How do you bind a surface that mixes greasy side chains with charged ones and stretches of bare backbone? That is the problem posed by this site on SH3 domain-binding glutamic acid-rich-like protein 3 from Clupeocephala. Covering nonpolar surface generally helps a binder, but any polar group it strips of water needs a new partner.

Target sequence: MRKGTARSDNIQPVSTPKLFAVSDLRKTPKKVKSQQAEVMRILESKSIKYELIDISVGGAVRDEMRSKSGNPTAIPPQIFNEDQYCGNYDMFSEAVEADTVEQFLKIA

Starting binder, a 114-residue nanobody: QVQLQESGGGLVQAGGSLRLSCAASGSTSPILVMGWYRQAPGKQREFVAISSDDGPRYAGSVKGRFTISRDNAKNTVYLQMNSLEPEDTAVYYCNVLISLRSYWGQGTQVTVSA

Predicted complex (target, then binder):
């Protein structure tokens, strides 16, 4: 596992999807808990690497997620690849049903 | 292009202190989070400390011994490590979050001898 390896490496890794989620489950709404867990489960079952970004570490991180998703009230999970918004749980779920997860994540 | 320069590692006897530094350069966006992780041989990388707009957070194993601080004018994060123990031996990695992207340093070795 080589997340965040030095940016000056000449080897170009495949871009890694980023999953914005909440790590403190005690105060997390049940819907958010189940949705982010389902995304993680499916990505792991497909052996798709992803980076987890915990929005509970600071309000600025949550605000950035909302700004870049184009939805000022966005809730986790929200999925990005580099600077591109991939979608929320509903869009991910549609991609799973269509067997287009890799295309949704912009890794295929 | 964002670059991270870590420094301050080395060899120290148990009970000693070290101060790690990580300077971030090349960013045109605010740095949202700066922090430190560590990886001992044969183990997974683990959280040590972060600094964000909500203040500092620490792993339980270092709380009270390590202090994270940040100089925003220099885009530099520091980790003051006091009362070091052999189990603190690891490669320490600087990590920053800028916008939606996470960046990692190359790591600096900290070795604590008994």
């Amino acid at each position: 596992m080589r997340k965040g390896t030095a940016r000056s490496d000449n080897i170009q890794p495949v871009s890694t999807p980023k999953l914005f989620a909440v790590s403190d489950l005690r105060k997390t709404p049940k819907k958010v808990k189940s949705q982010q867990a389902e995304v993680m489960r499916i990505l792991e079952s497909k052996s798709i690497k992803y980076e987890l970004i915990d929005i509970s570490v600071g309000g600025a991180v949550r605000d950035e997620m909302r700004s870049k998703s184009g939805n000022p009230t966005a809730i986790p999970p929200q999925i990005f690849n580099e600077d591109q918004y991939c979608g929320n749980y509903d869009m991910f779920s549609e991609a799973v049903e269509a067997d287009t997860v890799e295309q949704f994540l912009k890794i295929a | 292009q964002v670059q991270l320069q870590e420094s301050g590692g080395g060899l120290v006897q148990a009970g000693g202190s070290l101060r790690l530094s990580c300077a971030a350069s090349g960013s045109t966006s605010p740095i949202l989070v700066m922090g430190w992780y560590r990886q001992a041989p044969g183990k997974q990388r683990e959280f040590v400390a972060i600094s964000s707009d909500d203040g500092p957070r620490y792993a339980g194993s270092v709380k009270g011994r390590f202090t994270i601080s940040r100089d925003n004018a220099k885009n530099t994060v520091y980790l003051q490590m006091n009362s070091l123990e052999p189990e603190d031996t690891a490669v320490y990695y600087c990590n920053v979050l800028i916008s939606l992207r996470s960046y990692w340093g190359q790591g600096t070795q900290v070795t604590v001898s008994a």

Residues are numbered sequentially along each chain, not by an antibody scheme. All structures and effects on binding here are computed predictions, not measurements. Each variant is made from the parent sequence, meaning the best design so far.

## Variant 1: L32P

L32 in CDR1 rests against target V61 and E64. With L32P in place, the target is predicted to be engaged less well than by the parent sequence. The variant has no reliable pose, but proline plausibly loses leucine's reach and constrains the loop.

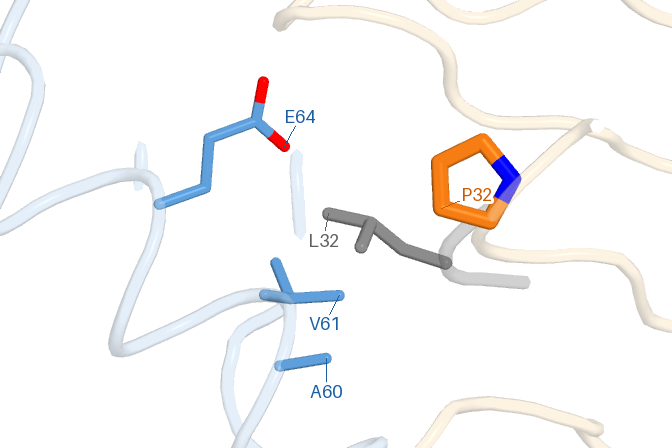
L32P beside target A60, V61 and E64, with the old side chain gray, the new one orange and target residues blue. Only one of the repeated predictions is pictured each time, with dashes for its possible hydrogen bonds; the text goes by what most predictions agree on, which may be fewer bonds.

## Variant 2: L100V

L100 in CDR3 contacts target F20, E64, K68 and F80. With L100V, predicted binding improves greatly, and the mutation is carried forward.

Valine keeps F20, K68 and F80 but gives up E64. Elsewhere, binder S99 gains packing against target E64, binder S102 meets target K18, and framework W104 hydrogen-bonds to target E51. The shorter hydrophobe probably still suits the aromatic patch while letting its neighbors settle closer.

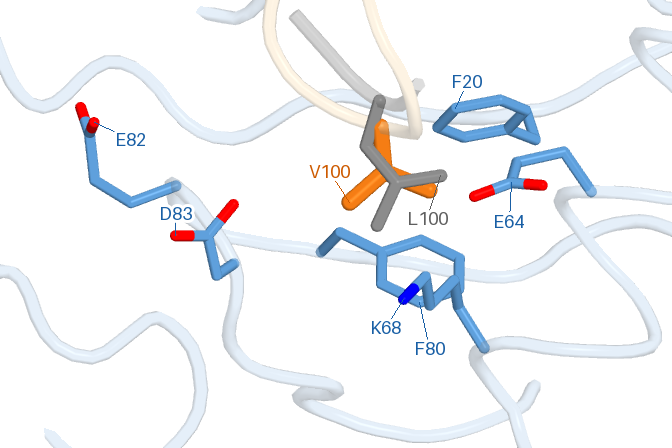
L100V among target F20, E64, K68, F80, E82 and D83.

## Variant 3: S52I

S52 in CDR2 hydrogen-bonds to the backbone of target V57. S52I strongly destabilizes the modelled complex. No dependable pose emerges, though isoleucine lacks the hydroxyl for that bond and may be too bulky here.

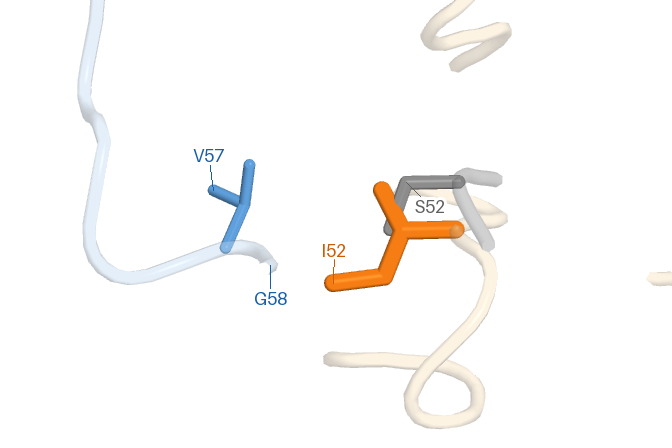
S52I next to target V57 and G58.

## Variant 4: L32I

Binder L32, lying against target V61 and E64, becomes its isomer. Of the two, the parent sequence and the L32I variant, the better predicted binder is the parent, by far. The variant's placement is uncertain. Since both residues are hydrophobic, shape probably matters: isoleucine branches closer to the backbone.

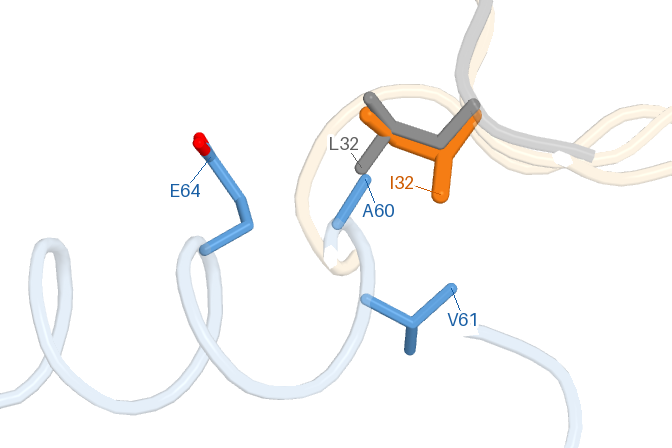
L32I laid onto the parent's pose, with target A60, V61 and E64.

## Variant 5: S99G

S99 in CDR3 both touches and hydrogen-bonds to target E64. With S99G in place, predicted engagement is weaker than the parent's. Glycine only grazes target E64 and K68, and the binder shifts. Losing the hydroxyl and loosening the loop could both contribute.

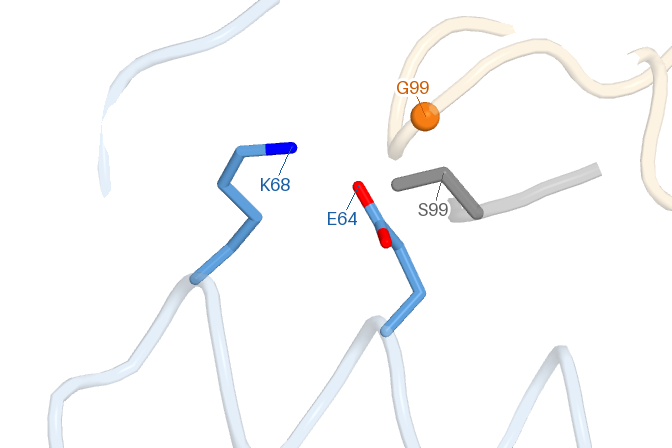
S99G near target E64 and K68.

## Variant 6: P30R

P30 in CDR1 makes no consistent contact with the target. With P30R, computed binding improves, so it joins L100V in the parent sequence.

Arginine forms a salt bridge with target E64, and binder L32 gains contact with target A60. The likely benefit is that a long, positive side chain reaches an acid that proline cannot, though freeing the backbone may also help.

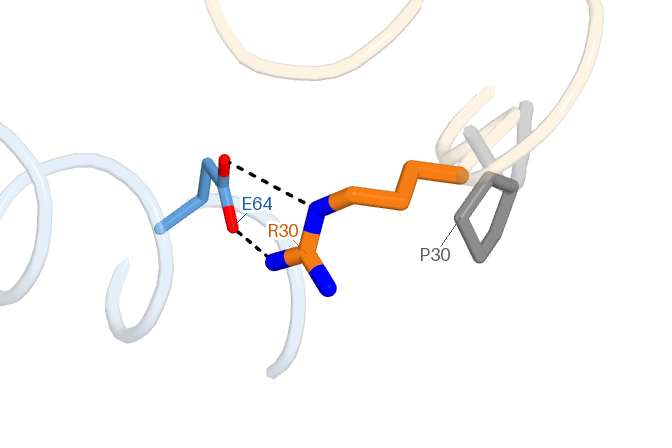
P30R with target E64.

## Variant 7: S102Y

S102 in CDR3 hydrogen-bonds to target E51. S102Y is predicted to destabilize the complex.

Tyrosine instead bonds to the backbone of target L52 and leans on target I53, and the pose moves. Binder D53 gains packing on target G59, but binder S99, V100 and R101 lose theirs on target E64, K68 and D83, respectively. Fitting the ring seems to pull CDR3 out of place.

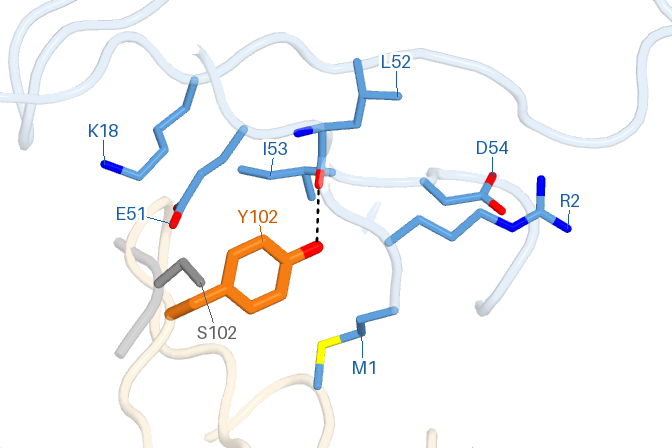
S102Y with target M1, R2, K18, E51, L52, I53 and D54.

## Variant 8: L97G

L97 in CDR3 sits against target I53 and V61. Between the parent sequence and L97G, the prediction heavily favors the parent. The variant cannot be placed with confidence, but removing the side chain presumably leaves those two hydrophobes uncovered.

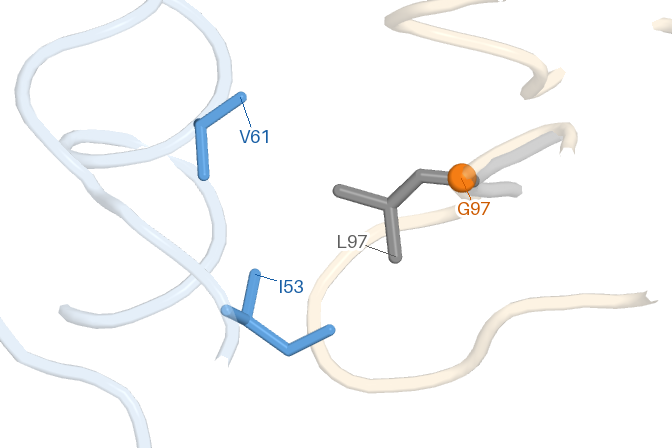
L97G laid onto the parent's pose, with target I53 and V61.

## Variant 9: R30Y

Binder R30 holds the salt bridge to target E64. With R30Y in place, the target is expected to be engaged far more weakly than by the parent sequence.

Tyrosine touches E64 but cannot pair with its charge. Binder D53 also loses its contact with target G58 and its bond to the backbone of target G59. This suggests that charge matters more here than simply reaching the surface.

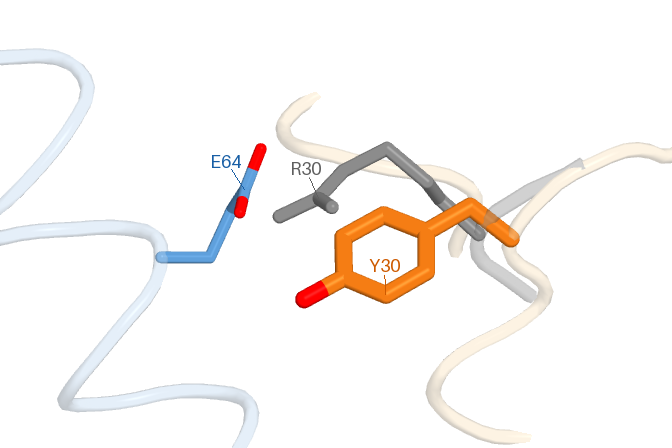
R30Y with target E64.

## Variant 10: I50V

I50 in CDR2 contacts target V57. With I50V, modelled binding improves, and the parent sequence now carries it alongside P30R and L100V. Valine touches the same residue, so the contacts do not explain the gain. One carbon fewer may simply make an easier fit.

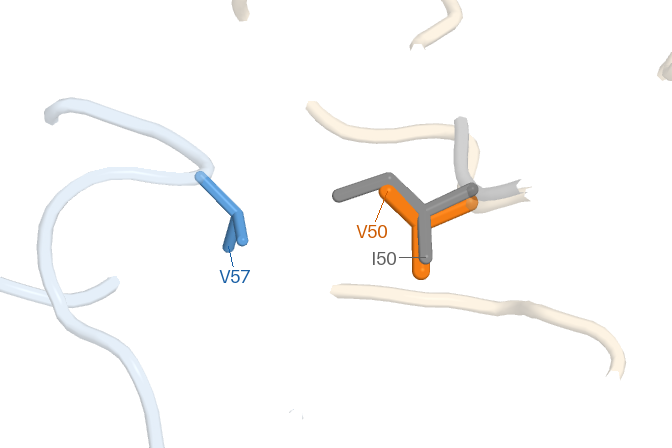
I50V against target V57.

## Variant 11: V100N

Binder V100 nestles against target F20, K68 and F80. V100N sharply destabilizes the predicted complex and leaves no trustworthy pose. Asparagine is close to valine in size, so the likely trouble is a polar amide facing two phenyl rings.

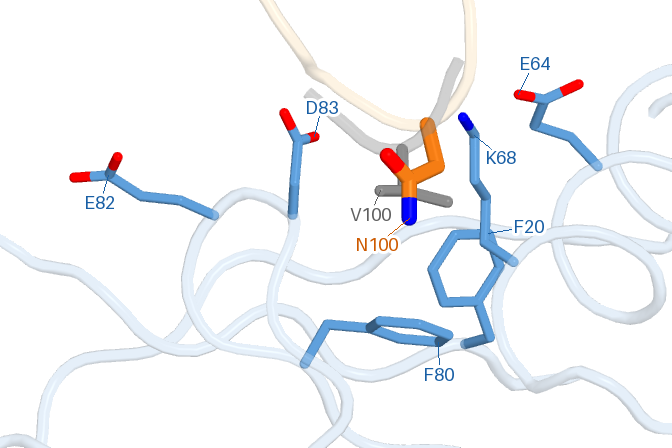
V100N among target F20, E64, K68, F80, E82 and D83.

## Variant 12: R57Y

Binder R57 in CDR2 hydrogen-bonds to the backbone of target S56 and touches target V57. Of the parent sequence and R57Y, the parent is the better computed binder. Tyrosine retains the V57 contact but not the hydrogen bond, which probably accounts for the difference.

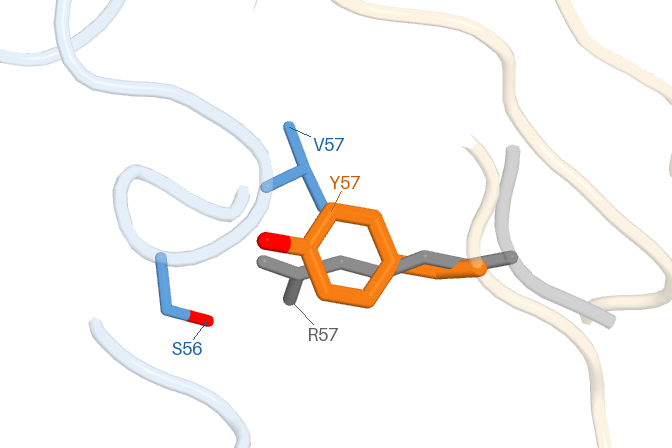
R57Y beside target S56 and V57.

## Variant 13: D53N

D53 in CDR2 lies on target G58 and A60 and hydrogen-bonds to the backbone of target G59 and A60. With D53N in place, predicted engagement is about as good as the parent's, and the parent sequence stays.

Asparagine only brushes those three residues, so the contacts do not explain the tie. An amide is cheaper to strip of water than a carboxylate, which might offset the lost bonds.

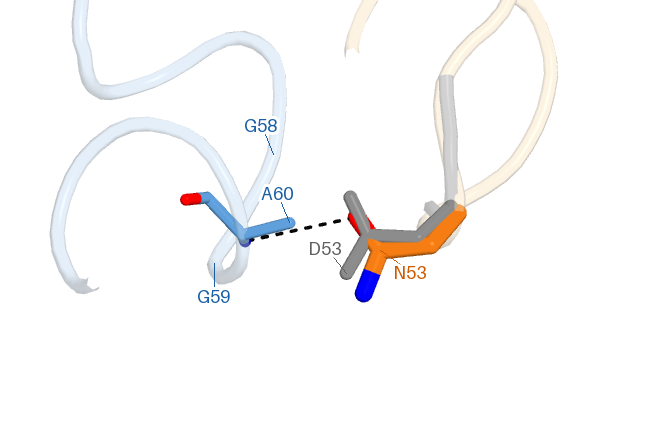
D53N beside target G58, G59 and A60.

## Variant 14: L32D

Binder L32 now covers target A60, V61 and E64. With L32D, predicted binding weakens drastically. There is no convincing pose, but aspartate would put a negative charge beside two nonpolar residues and another acid, which is probably costly.

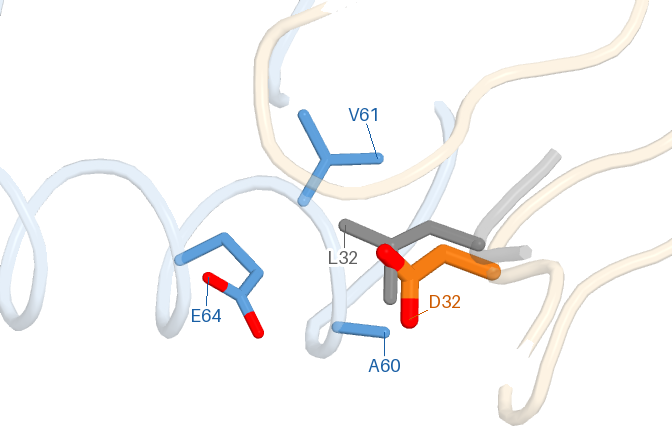
L32D with target A60, V61 and E64.

## Variant 15: D54H

Binder D54 in CDR2 touches target G58. D54H greatly destabilizes the computed complex.

Histidine keeps G58, adds target V57 and bonds to the backbone of target G59, while binder L32 loses target A60. Those contacts hardly explain so large a drop. The bigger ring or the lost charge may disturb how the loops sit.

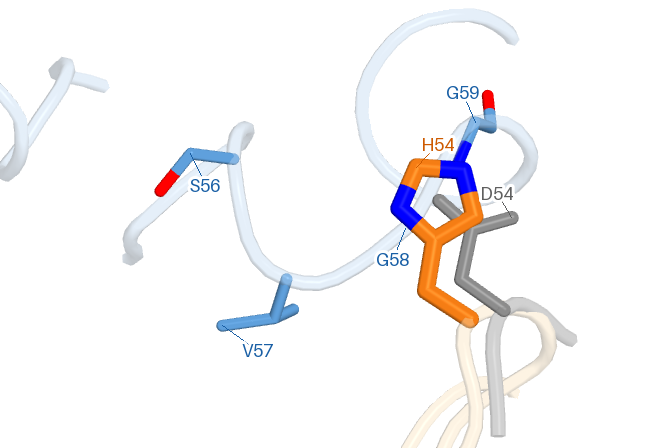
D54H near target S56, V57, G58 and G59.

## Variant 16: L97W

Binder L97, against target I53 and V61, becomes tryptophan. Of the two sequences, the parent is predicted to bind far better. No clear pose is found, but the indole may be too large. Together with L97G, this suggests a space suited to a medium-sized hydrophobe.

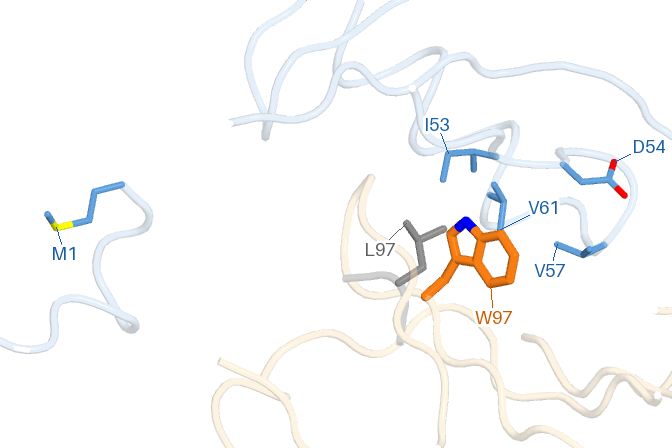
L97W with target M1, I53, D54, V57 and V61.

## Variant 17: V100L

Binder V100, contacting target F20, K68 and F80, returns to leucine. With V100L in place, modelled engagement is worse than the parent's.

Leucine keeps all three contacts and adds target D83. However, binder L32, S99 and R101 lose packing against target A60, E64 and D83, respectively. As in the starting design, the longer side chain appears to hold its neighbors away.

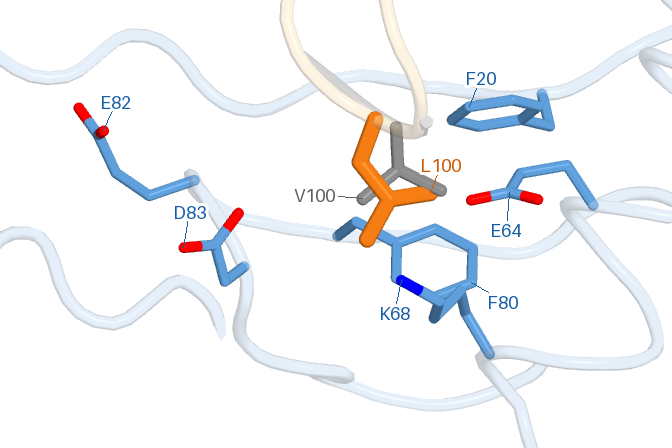
V100L among target F20, E64, K68, F80, E82 and D83.

## What this target wants

The best design combines P30R, I50V and L100V. It is predicted to bind far better than the starting nanobody, and its interface is modelled with confidence.

Final sequence: QVQLQESGGGLVQAGGSLRLSCAASGSTSRILVMGWYRQAPGKQREFVAVSSDDGPRYAGSVKGRFTISRDNAKNTVYLQMNSLEPEDTAVYYCNVLISVRSYWGQGTQVTVSA

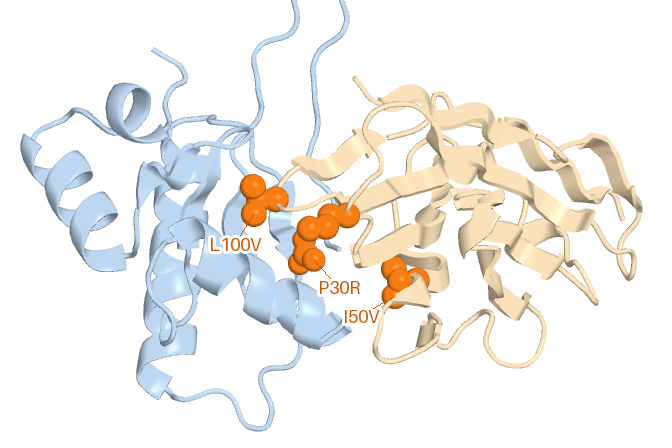
The final complex, with the target pale blue, the binder pale orange and the side chains from P30R, I50V and L100V as orange spheres.

The predictions favor closely sized aliphatic side chains over the target's nonpolar patches. Binder L32 covers target A60 and V61, binder L97 meets target I53 and V61, binder V50 sits on target V57, and binder V100 faces target F20, K68 and F80. At positions 50 and 100, valine beats the slightly larger original residue.

Around those patches, they favor positive charges and hydrogen-bond donors facing the acids: binder R30 and S99 for target E64, and binder S102 for target E51. Binder R101 also pairs with target E82 and D83, and binder W104 bonds to target E51, though neither is varied here. In CDR2, S52 and R57 are preferred as partners for the target's backbone, D54 is preferred over histidine, and position 53 accepts aspartate or asparagine.

The predictions argue against proline, isoleucine or aspartate at binder position 32, very small or very large residues at 97, a polar amide at 100, and losing the hydroxyl at 52 or 99. Aromatic rings fare worse wherever they are introduced (30, 54, 57, 97 and 102), even when they add contacts, so judge a mutation by what happens to its neighbors as well as by what it touches.